The target is a bacterial UPF0033 domain-containing protein.

Target sequence (residues named without a prefix): MKFVENVKADVTTDIVYMMCPMHLLKLEEKIKELDDGQILEIMTDYDGALEDIPGWCEKTGNEFLGMSETEDFYKFYIRKKVKQK

Starting antibody Fv (heavy chain H: and light chain L:, each numbered sequentially): VH: QVQLVQSGAEVKKPGASVKVSCKASGYTFTNKAIHWVRQAPGQGLEWVGWIHTNNGRTFYAQKFRGRVTMTRDTSISTAYMELSRLRSDDTAVYYCARPPNGKGLRGFDYWGRGTLVTVSS VL: QAVLTQPPSVSGAPGQRVTISCTGSSSNLGGGNDGHWYQQLPGTAPKLLIYGNNKRLSGVPDRFSGSKSGTSASLAITGLQAEDEADYYCQSVELSGEVTVFGGGTQLTVL

In silico complex, binder last:
């Protein structure tokens, strides 16, 4: 797991209390609101996100920048893929 | 020590609104959702909804959608529940509660003492 | 009607064992969501006893225990004492995780 601090996100979303598969469905919905190369911050308390969010990034080509955590929640940071021409 | 201190009892007429407060102390207020649970006299516990105090995001039980509004003021560590268009079957003790420290925990280890709301004509 | 089904009442003599059942469905307990248990003394707020199916909250006597199997959760109380006379509620969440559901409650009488 890649840990980061002080990442500035362009969009933030809170999916606390959402569990499989709703956390990924919300992520898919939210990423569409970003422009290419922008950073999304996702707050969650769901331990399944530790595997699911990096895996979703790998599958979709979006960049997993890393995560930070407190006792009560995780924050994940994703850069929306930039289309190559 | 964690405490949830609620506002005092209310007597209301049908059609009115009530706003109950829940002041938190002994922990970082923005780290935990506040849940609201009510109990009519002689009846069981009924979940009303929650507010995520970090950002104000809410989720309400279907029965209360359109009549309940949950808010918070992080500067005074206080959550609020407002119930509108009151009717006699809204008479209940209204509790605020929070989940335990840690991720993914869904029980409620701290409760307020409750606020009795009586709705009578 | 409560989403989780509990017997309305149970009773036992001092020193005996009692159990309180809590039956849900595939959308809550049967969907892998935990059961939690509360004691409520008259005129007081509920007090969490058991969380995560079988974990006792700090300060809860070890004569209280919880378990879950399939769509059902169970609270067991051994060495029953007069002070255990109270209402008991089970609680879980629906499959989506955002909705809390309670049992209808069980009145325990100590004879």
């Amino acid at each position: 797991m890649k840990f980061v601090e002080n990442v500035k996100a362009d969009v933030t979303t809170d999916i606390v209390y959402m569990m499989c598969p709703m956390h990924l469905l919300k992520l898919e919905e939210k990423i569409k609101e970003l422009d290419d190369g922008q950073i999304l911050e996702i707050m969650t308390d769901y331990d399944g996100a530790l595997e699911d969010i990096p895996g979703w990034c790998e599958k979709t080509g979006n960049e997993f920048l890393g995560m930070s955590e407190t006792e009560d929640f995780y924050k994940f940071y994703i850069r929306k893929k930039v289309k190559q021409k | 020590q964690v405490q949830l201190v609620q506002s005092g009892a209310e007597v209301k007429k049908p059609g009115a609104s009530v706003k109950v407060s829940c002041k938190a102390s002994g922990y970082t207020f923005t780290n935990k959702a506040i849940h609201w649970v009510r109990q009519a006299p002689g009846q069981g516990l009924e979940w009303v909804g929650w507010i995520h105090t970090n950002n104000g995001r809410t989720f309400y039980a279907q029965k209360f959608r359109g009549r309940v509004t949950m808010t918070r003021d992080t500067s005074i560590s206080t959550a609020y529940m407002e119930l509108s268009r009151l009717r006699s079957d809204d008479t209940a003790v209204y509790y605020c509660a929070r989940p335990p420290n840690g991720k993914g925990l869904r029980g409620f280890d701290y409760w307020g003492r409750g606020t009795l709301v009586t709705v009578s004509s | 009607q409560a989403v989780l089904t509990q017997p309305p009442s149970v009773s036992g003599a001092p020193g005996q064992r009692v159990t309180i059942s809590c039956t849900g469905s595939s959308s809550n307990l049967g969907g892998g969501n935990d059961g939690h248990w509360y004691q409520q003394l008259p005129g007081t707020a509920p007090k969490l006893l058991i969380y995560g199916n079988n974990k006792r909250l700090s300060g809860v006597p070890d004569r209280f225990s919880g378990s879950k199997s399939g769509t059902s959760a169970s609270l067991a109380i051994t060495g029953l004492q007069a002070e255990d006379e109270a209402d008991y509620y089970c609680q879980s969440v629906e499959l989506s995780g955002e909705v809390t559901v309670f049992g209808g409650g069980t009145q325990l009488t100590v004879l």

Every structure and binding outcome here is computed, and nothing has been measured.

## Design 1: H:Ala33

The starting Fv is the template until a variant improves on it. The first edit changes H:alanine 33 to tyrosine in CDR-H1, where the methyl group rests against Tyr17. By the model, this design is far less likely to bind. No reliable pose emerges, possibly because a ring cannot fit where the methyl sits.

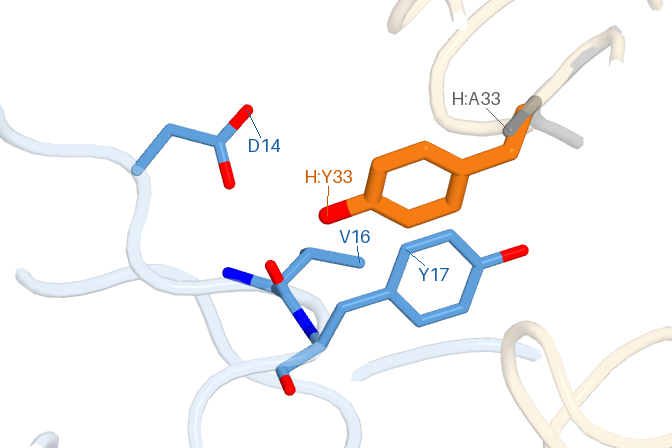
H:alanine 33 (gray) to tyrosine (orange), overlaid on the template's pose, with target residues Asp14, Val16 and Tyr17 in blue. In every panel, a dashed line is a polar contact in that particular model; the text counts only contacts that most of the models share.

## Design 2: H:Arg106

In CDR-H3, H:arginine 106 to tryptophan replaces another side chain that lies against Tyr17. Predicted binding becomes much less likely. The complex is uncertain, but a rigid indole may be unable to follow the surface as arginine does.

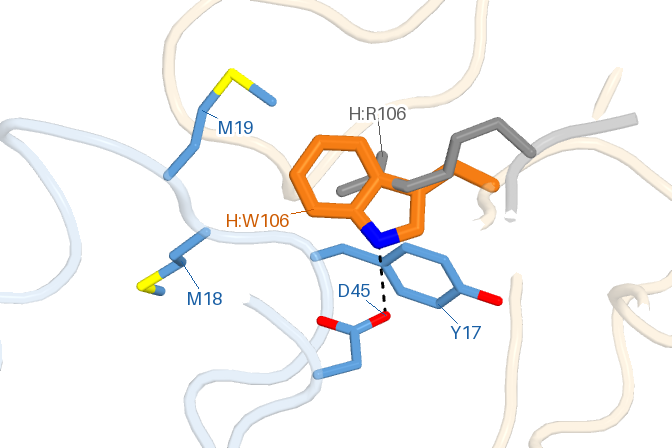
H:arginine 106 to tryptophan, with target Tyr17, Met18, Met19 and Asp45.

## Design 3: H:Ala33

The edit H:alanine 33 to lysine swaps the methyl beside Tyr17 for a long, charged chain. The model finds binding far less likely and settles on no pose. Since flexible lysine and aromatic tyrosine both fare badly, space is probably the limit.

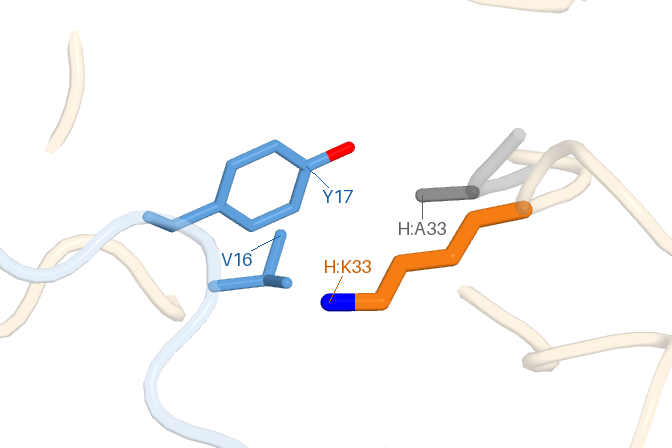
H:alanine 33 to lysine, with target Val16 and Tyr17.

## Design 4: H:Lys103

This design changes H:lysine 103 to proline in CDR-H3. The lysine touches Asp45, Glu69 and Glu71 through Tyr74, forming a salt bridge to Glu69 and hydrogen bonds to the Thr70 and Glu71 backbone. Binding is far less likely by the model. The pose is unreliable, although proline clearly lacks the charged amine that makes those bonds.

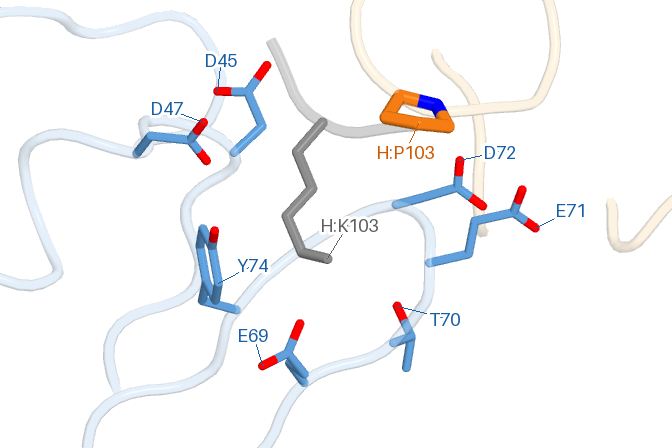
H:lysine 103 to proline, overlaid on the template's pose, with target Asp45, Glu69, Thr70 and Glu71.

## Design 5: H:Arg106

With H:arginine 106 to tyrosine, a smaller aromatic than tryptophan replaces the arginine against Tyr17. The design is predicted to be much less likely to bind, and its placement is uncertain. Both rings sacrifice flexibility and positive charge, either of which may matter near this acidic surface.

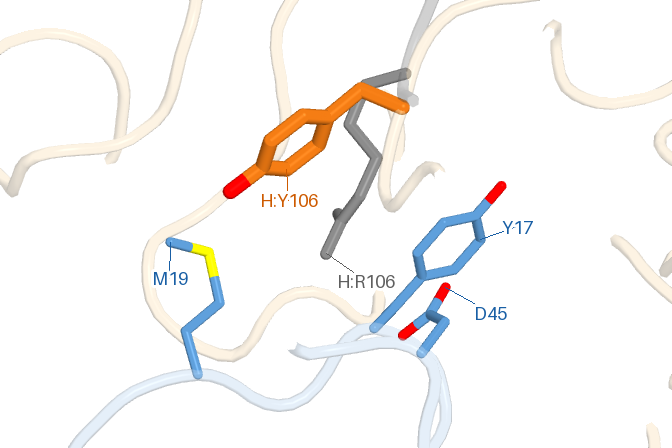
H:arginine 106 to tyrosine, with target Tyr17, Met19 and Asp45.

## Design 6: H:Trp50

In CDR-H2, H:tryptophan 50 to tyrosine shrinks a ring that contacts Tyr17. The model rates binding about as likely as before, and the template keeps tryptophan. Tyrosine also meets Tyr17, suggesting that either aromatic face serves.

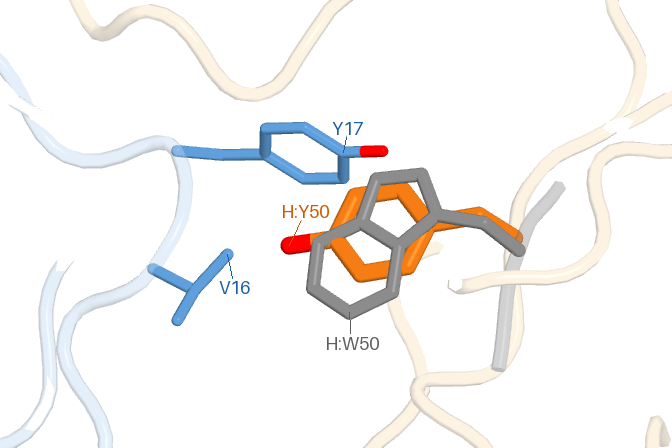
H:tryptophan 50 to tyrosine, with target Val16 and Tyr17.

## Design 7: H:Lys32

The edit H:lysine 32 to arginine alters a CDR-H1 residue that lies against Asp72 and forms a salt bridge with it. Binding is less likely by the model. No dependable pose shows why, but positive charge alone seems insufficient.

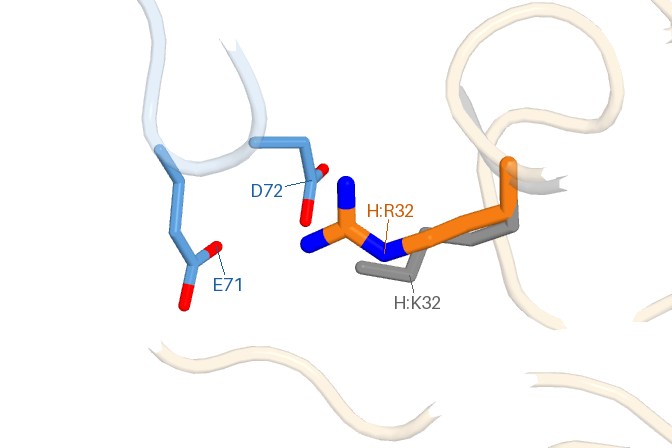
H:lysine 32 to arginine, overlaid on the template's pose, with target Glu71 and Asp72.

## Design 8: L:Ser96

In CDR-L3, L:serine 96 to tyrosine enlarges a residue that only grazes Tyr17, Met18 and Met19. The model finds this design far more likely to bind, and it becomes the template. The tyrosine lies against Cys20, Pro21 and Met22, and its backbone hydrogen-bonds to that of Met19. Covering this largely nonpolar patch probably outweighs the loss of a hydrogen bond between H:Asn31 and Asp72.

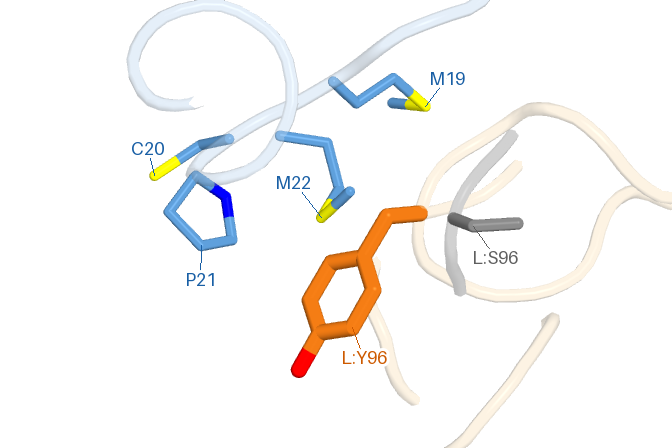
L:serine 96 to tyrosine, with target Met19, Cys20, Pro21 and Met22.

## Design 9: H:Lys103

The new template receives H:lysine 103 to proline, at the residue bonded to Glu69 and the Thr70 backbone. Predicted binding is less likely. Proline still touches Glu71 through Tyr74 but makes neither bond. Elsewhere, H:Asn101 gains a hydrogen bond to Glu71 and H:Arg106 a salt bridge to Asp45, apparently without making up the loss.

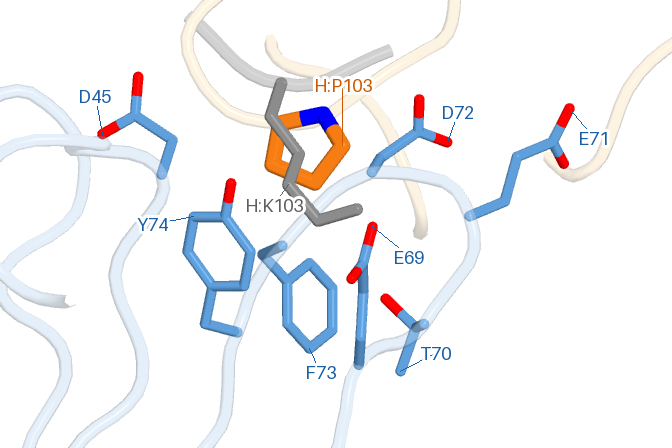
H:lysine 103 to proline, with target Asp45 and Glu69 through Tyr74.

## Design 10: H:His52

The edit is H:histidine 52 to leucine in CDR-H2, where histidine hydrogen-bonds to Asp14 and touches Val16 and Phe73. By the model, binding is more likely, so leucine joins the template. It keeps only the Val16 contact, and H:Asn55 and H:Arg57 lose some contact with Asp14, while L:Glu98 gains a backbone hydrogen bond with Tyr17. An aliphatic side chain may suit Val16 better, though the contacts do not fully explain the gain.

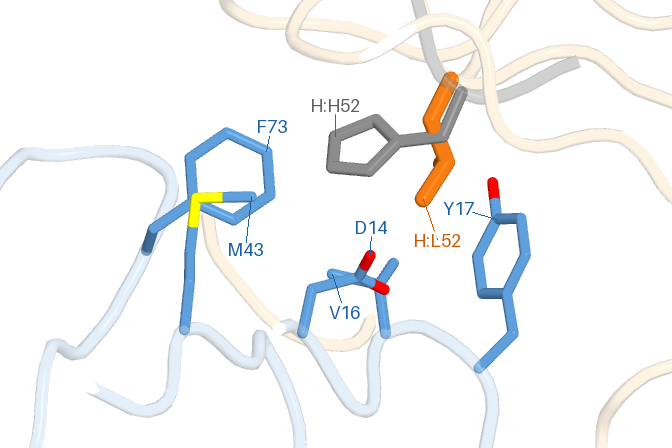
H:histidine 52 to leucine, with target Asp14, Val16, Tyr17 and Phe73.

## Design 11: L:Tyr96

Changing L:tyrosine 96 to serine restores the starting residue where the ring covers Cys20, Pro21 and Met22. The model judges the design less likely to bind. Serine merely brushes Tyr17 through Met19 and lacks the backbone bond to Met19, so it seems too small to hold this patch.

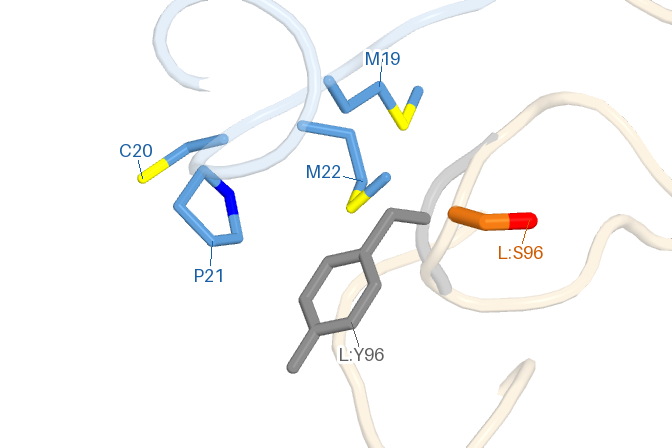
L:tyrosine 96 to serine, with target Met19 through Met22.

## Design 12: L:Tyr96

With L:tyrosine 96 to glutamate, an acid replaces the ring on Cys20, Pro21 and Met22. Binding is computed to be less likely. Glutamate hardly reaches the target, and the backbone bonds to Met19 and from L:Glu98 to Tyr17 disappear. A carboxylate is probably a poor partner for this nonpolar surface.

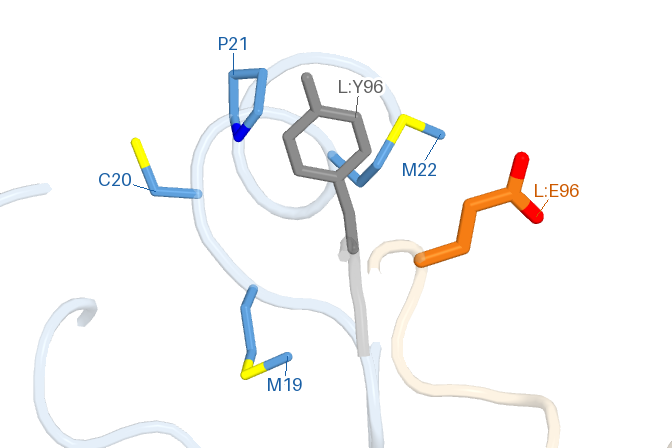
L:tyrosine 96 to glutamate, with target Met19 through Met22.

## Design 13: H:Gly102

In CDR-H3, H:glycine 102 to aspartate adds a side chain where the backbone hydrogen-bonds to Asp72. This design is less likely to bind, according to the model. Aspartate makes no lasting target contact, although H:Asn101 gains a hydrogen bond to Glu71. Repulsion from Glu71 and Asp72, or the loss of glycine's backbone freedom, could be responsible.

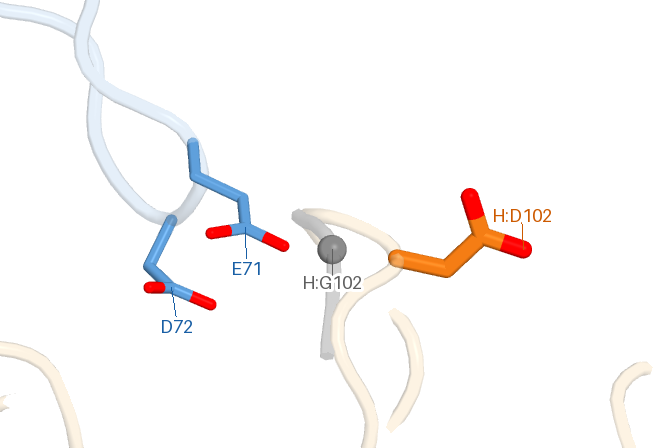
H:glycine 102 to aspartate, with target Glu71 and Asp72.

## Design 14: H:Lys103

The edit H:lysine 103 to phenylalanine substitutes a nonpolar ring for the side chain bonded to Glu69, Thr70 and Glu71. Modelled binding becomes far less likely. The ring lies instead against Val16, Met43 and Phe73, with its backbone bonded to Asp45, and H:Gly102 loses its bond to Asp72. CDR-H3 appears to lose its hold on the acidic loop.

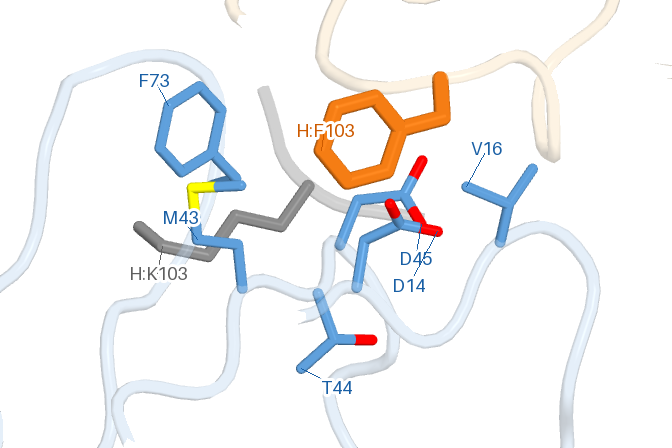
H:lysine 103 to phenylalanine, with the template overlaid on the new pose beside target Val16, Met43, Asp45 and Phe73.

## Design 15: H:Lys32

On the current template, H:lysine 32 to arginine again replaces the side chain paired with Asp72. The model rates binding much less likely. Arginine keeps the salt bridge but not the close packing, and H:Asn101 loses contact with Glu71. The broader guanidinium may fit poorly, though these small changes hardly explain so large a drop.

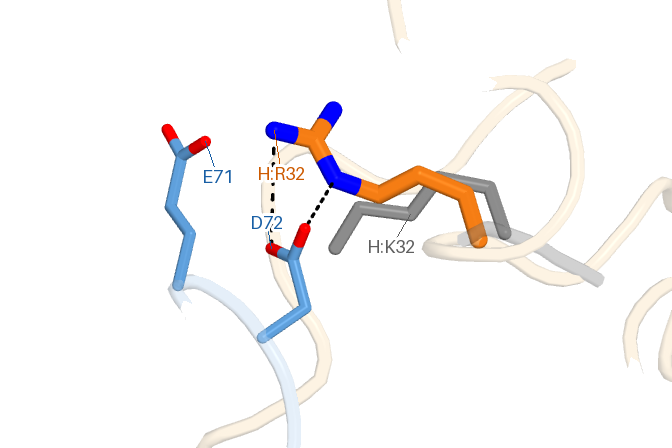
H:lysine 32 to arginine, with target Glu71 and Asp72.

## Design 16: H:Asn54

In CDR-H2, H:asparagine 54 to tyrosine enlarges a residue that touches Met43. The design is predicted to be more likely to bind and becomes the template. Tyrosine keeps the Met43 contact and adds a hydrogen bond to Lys75, while H:Leu52 gains contact with Asp14 and H:Asn101 leaves Glu71. The ring plausibly suits methionine while carrying a hydroxyl within reach of the lysine.

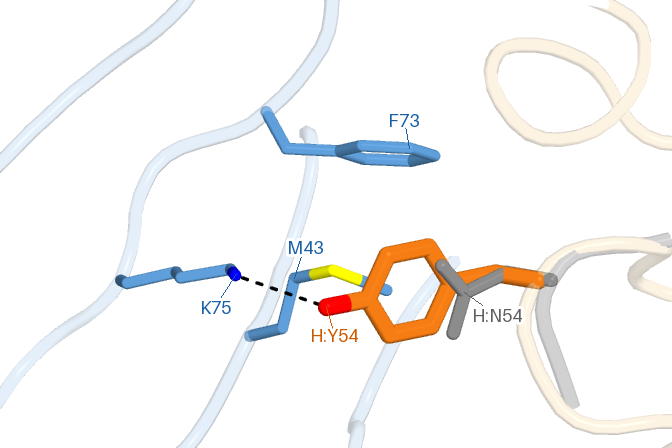
H:asparagine 54 to tyrosine, with target Met43, Phe73 and Lys75.

## Design 17: L:Tyr96

Here L:tyrosine 96 to serine replaces a residue that rests on Pro21 and Met22 and shares a backbone hydrogen bond with Met19. By the model, binding is less likely. Serine keeps the backbone bond this time, which points to the ring's packing as tyrosine's advantage.

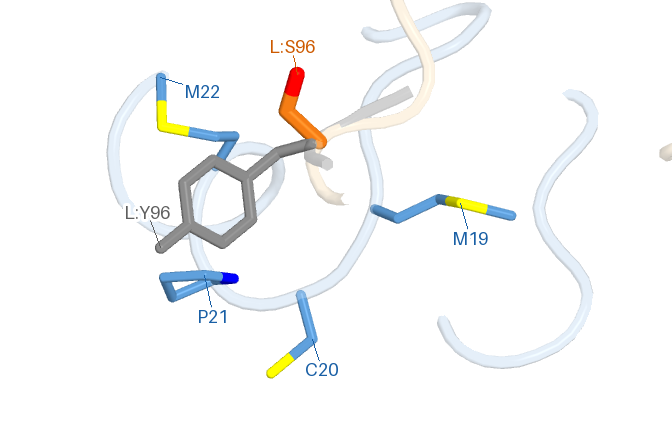
L:tyrosine 96 to serine, with target Met19, Cys20, Pro21 and Met22.

## Design 18: H:Lys103

With H:lysine 103 to tyrosine, a phenol replaces the side chain that engages Glu69 and the Thr70 and Glu71 backbone. The model finds the design far less likely to bind. Tyrosine hydrogen-bonds to Glu69 and the Thr70 backbone and touches Asp72 through Tyr74, but the salt bridge, the Glu71 bond and the packing of H:Lys32 against Asp72 are gone. A neutral donor apparently cannot replace the charged amine.

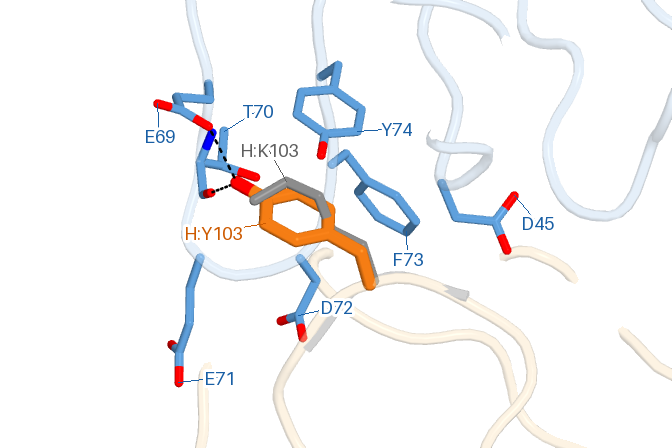
H:lysine 103 to tyrosine, with target Asp45 and Glu69 through Tyr74.

## What the predictions favor

Design 16 is the best overall and, by the model, far more likely to bind than the start. It carries L:serine 96 to tyrosine, H:histidine 52 to leucine and H:asparagine 54 to tyrosine.

Final sequence: VH: QVQLVQSGAEVKKPGASVKVSCKASGYTFTNKAIHWVRQAPGQGLEWVGWILTYNGRTFYAQKFRGRVTMTRDTSISTAYMELSRLRSDDTAVYYCARPPNGKGLRGFDYWGRGTLVTVSS VL: QAVLTQPPSVSGAPGQRVTISCTGSSSNLGGGNDGHWYQQLPGTAPKLLIYGNNKRLSGVPDRFSGSKSGTSASLAITGLQAEDEADYYCQSVELYGEVTVFGGGTQLTVL

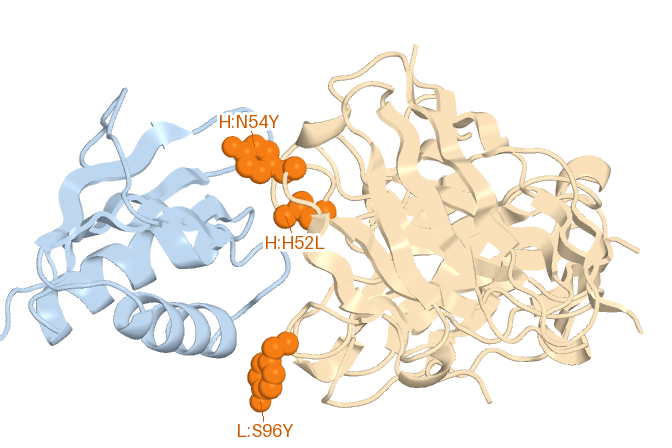
The final complex, with the target pale blue, the binder pale orange and side chains that differ from the start as orange spheres.

Around the target's Tyr17, the predictions favor small H:Ala33, flexible, cationic H:Arg106 and either tryptophan or tyrosine at H:50, with H:His35 supplying a hydrogen bond. Along the acidic stretch from Glu69 to Asp72, they favor lysine at both H:32 and H:103, with glycine at H:102. H:Asn55 and H:Arg57 bond to Asp14, although no edit tests them.

The target's nonpolar patches are where the predicted gains lie: L:Tyr96 on Pro21 and Met22, H:Leu52 on Val16, and H:Tyr54 on Met43 with a bond to Lys75. The model disfavors bulk at H:33, aromatic rings at H:106, arginine at H:32, aspartate at H:102, uncharged replacements for H:Lys103, and a small or acidic residue at L:96.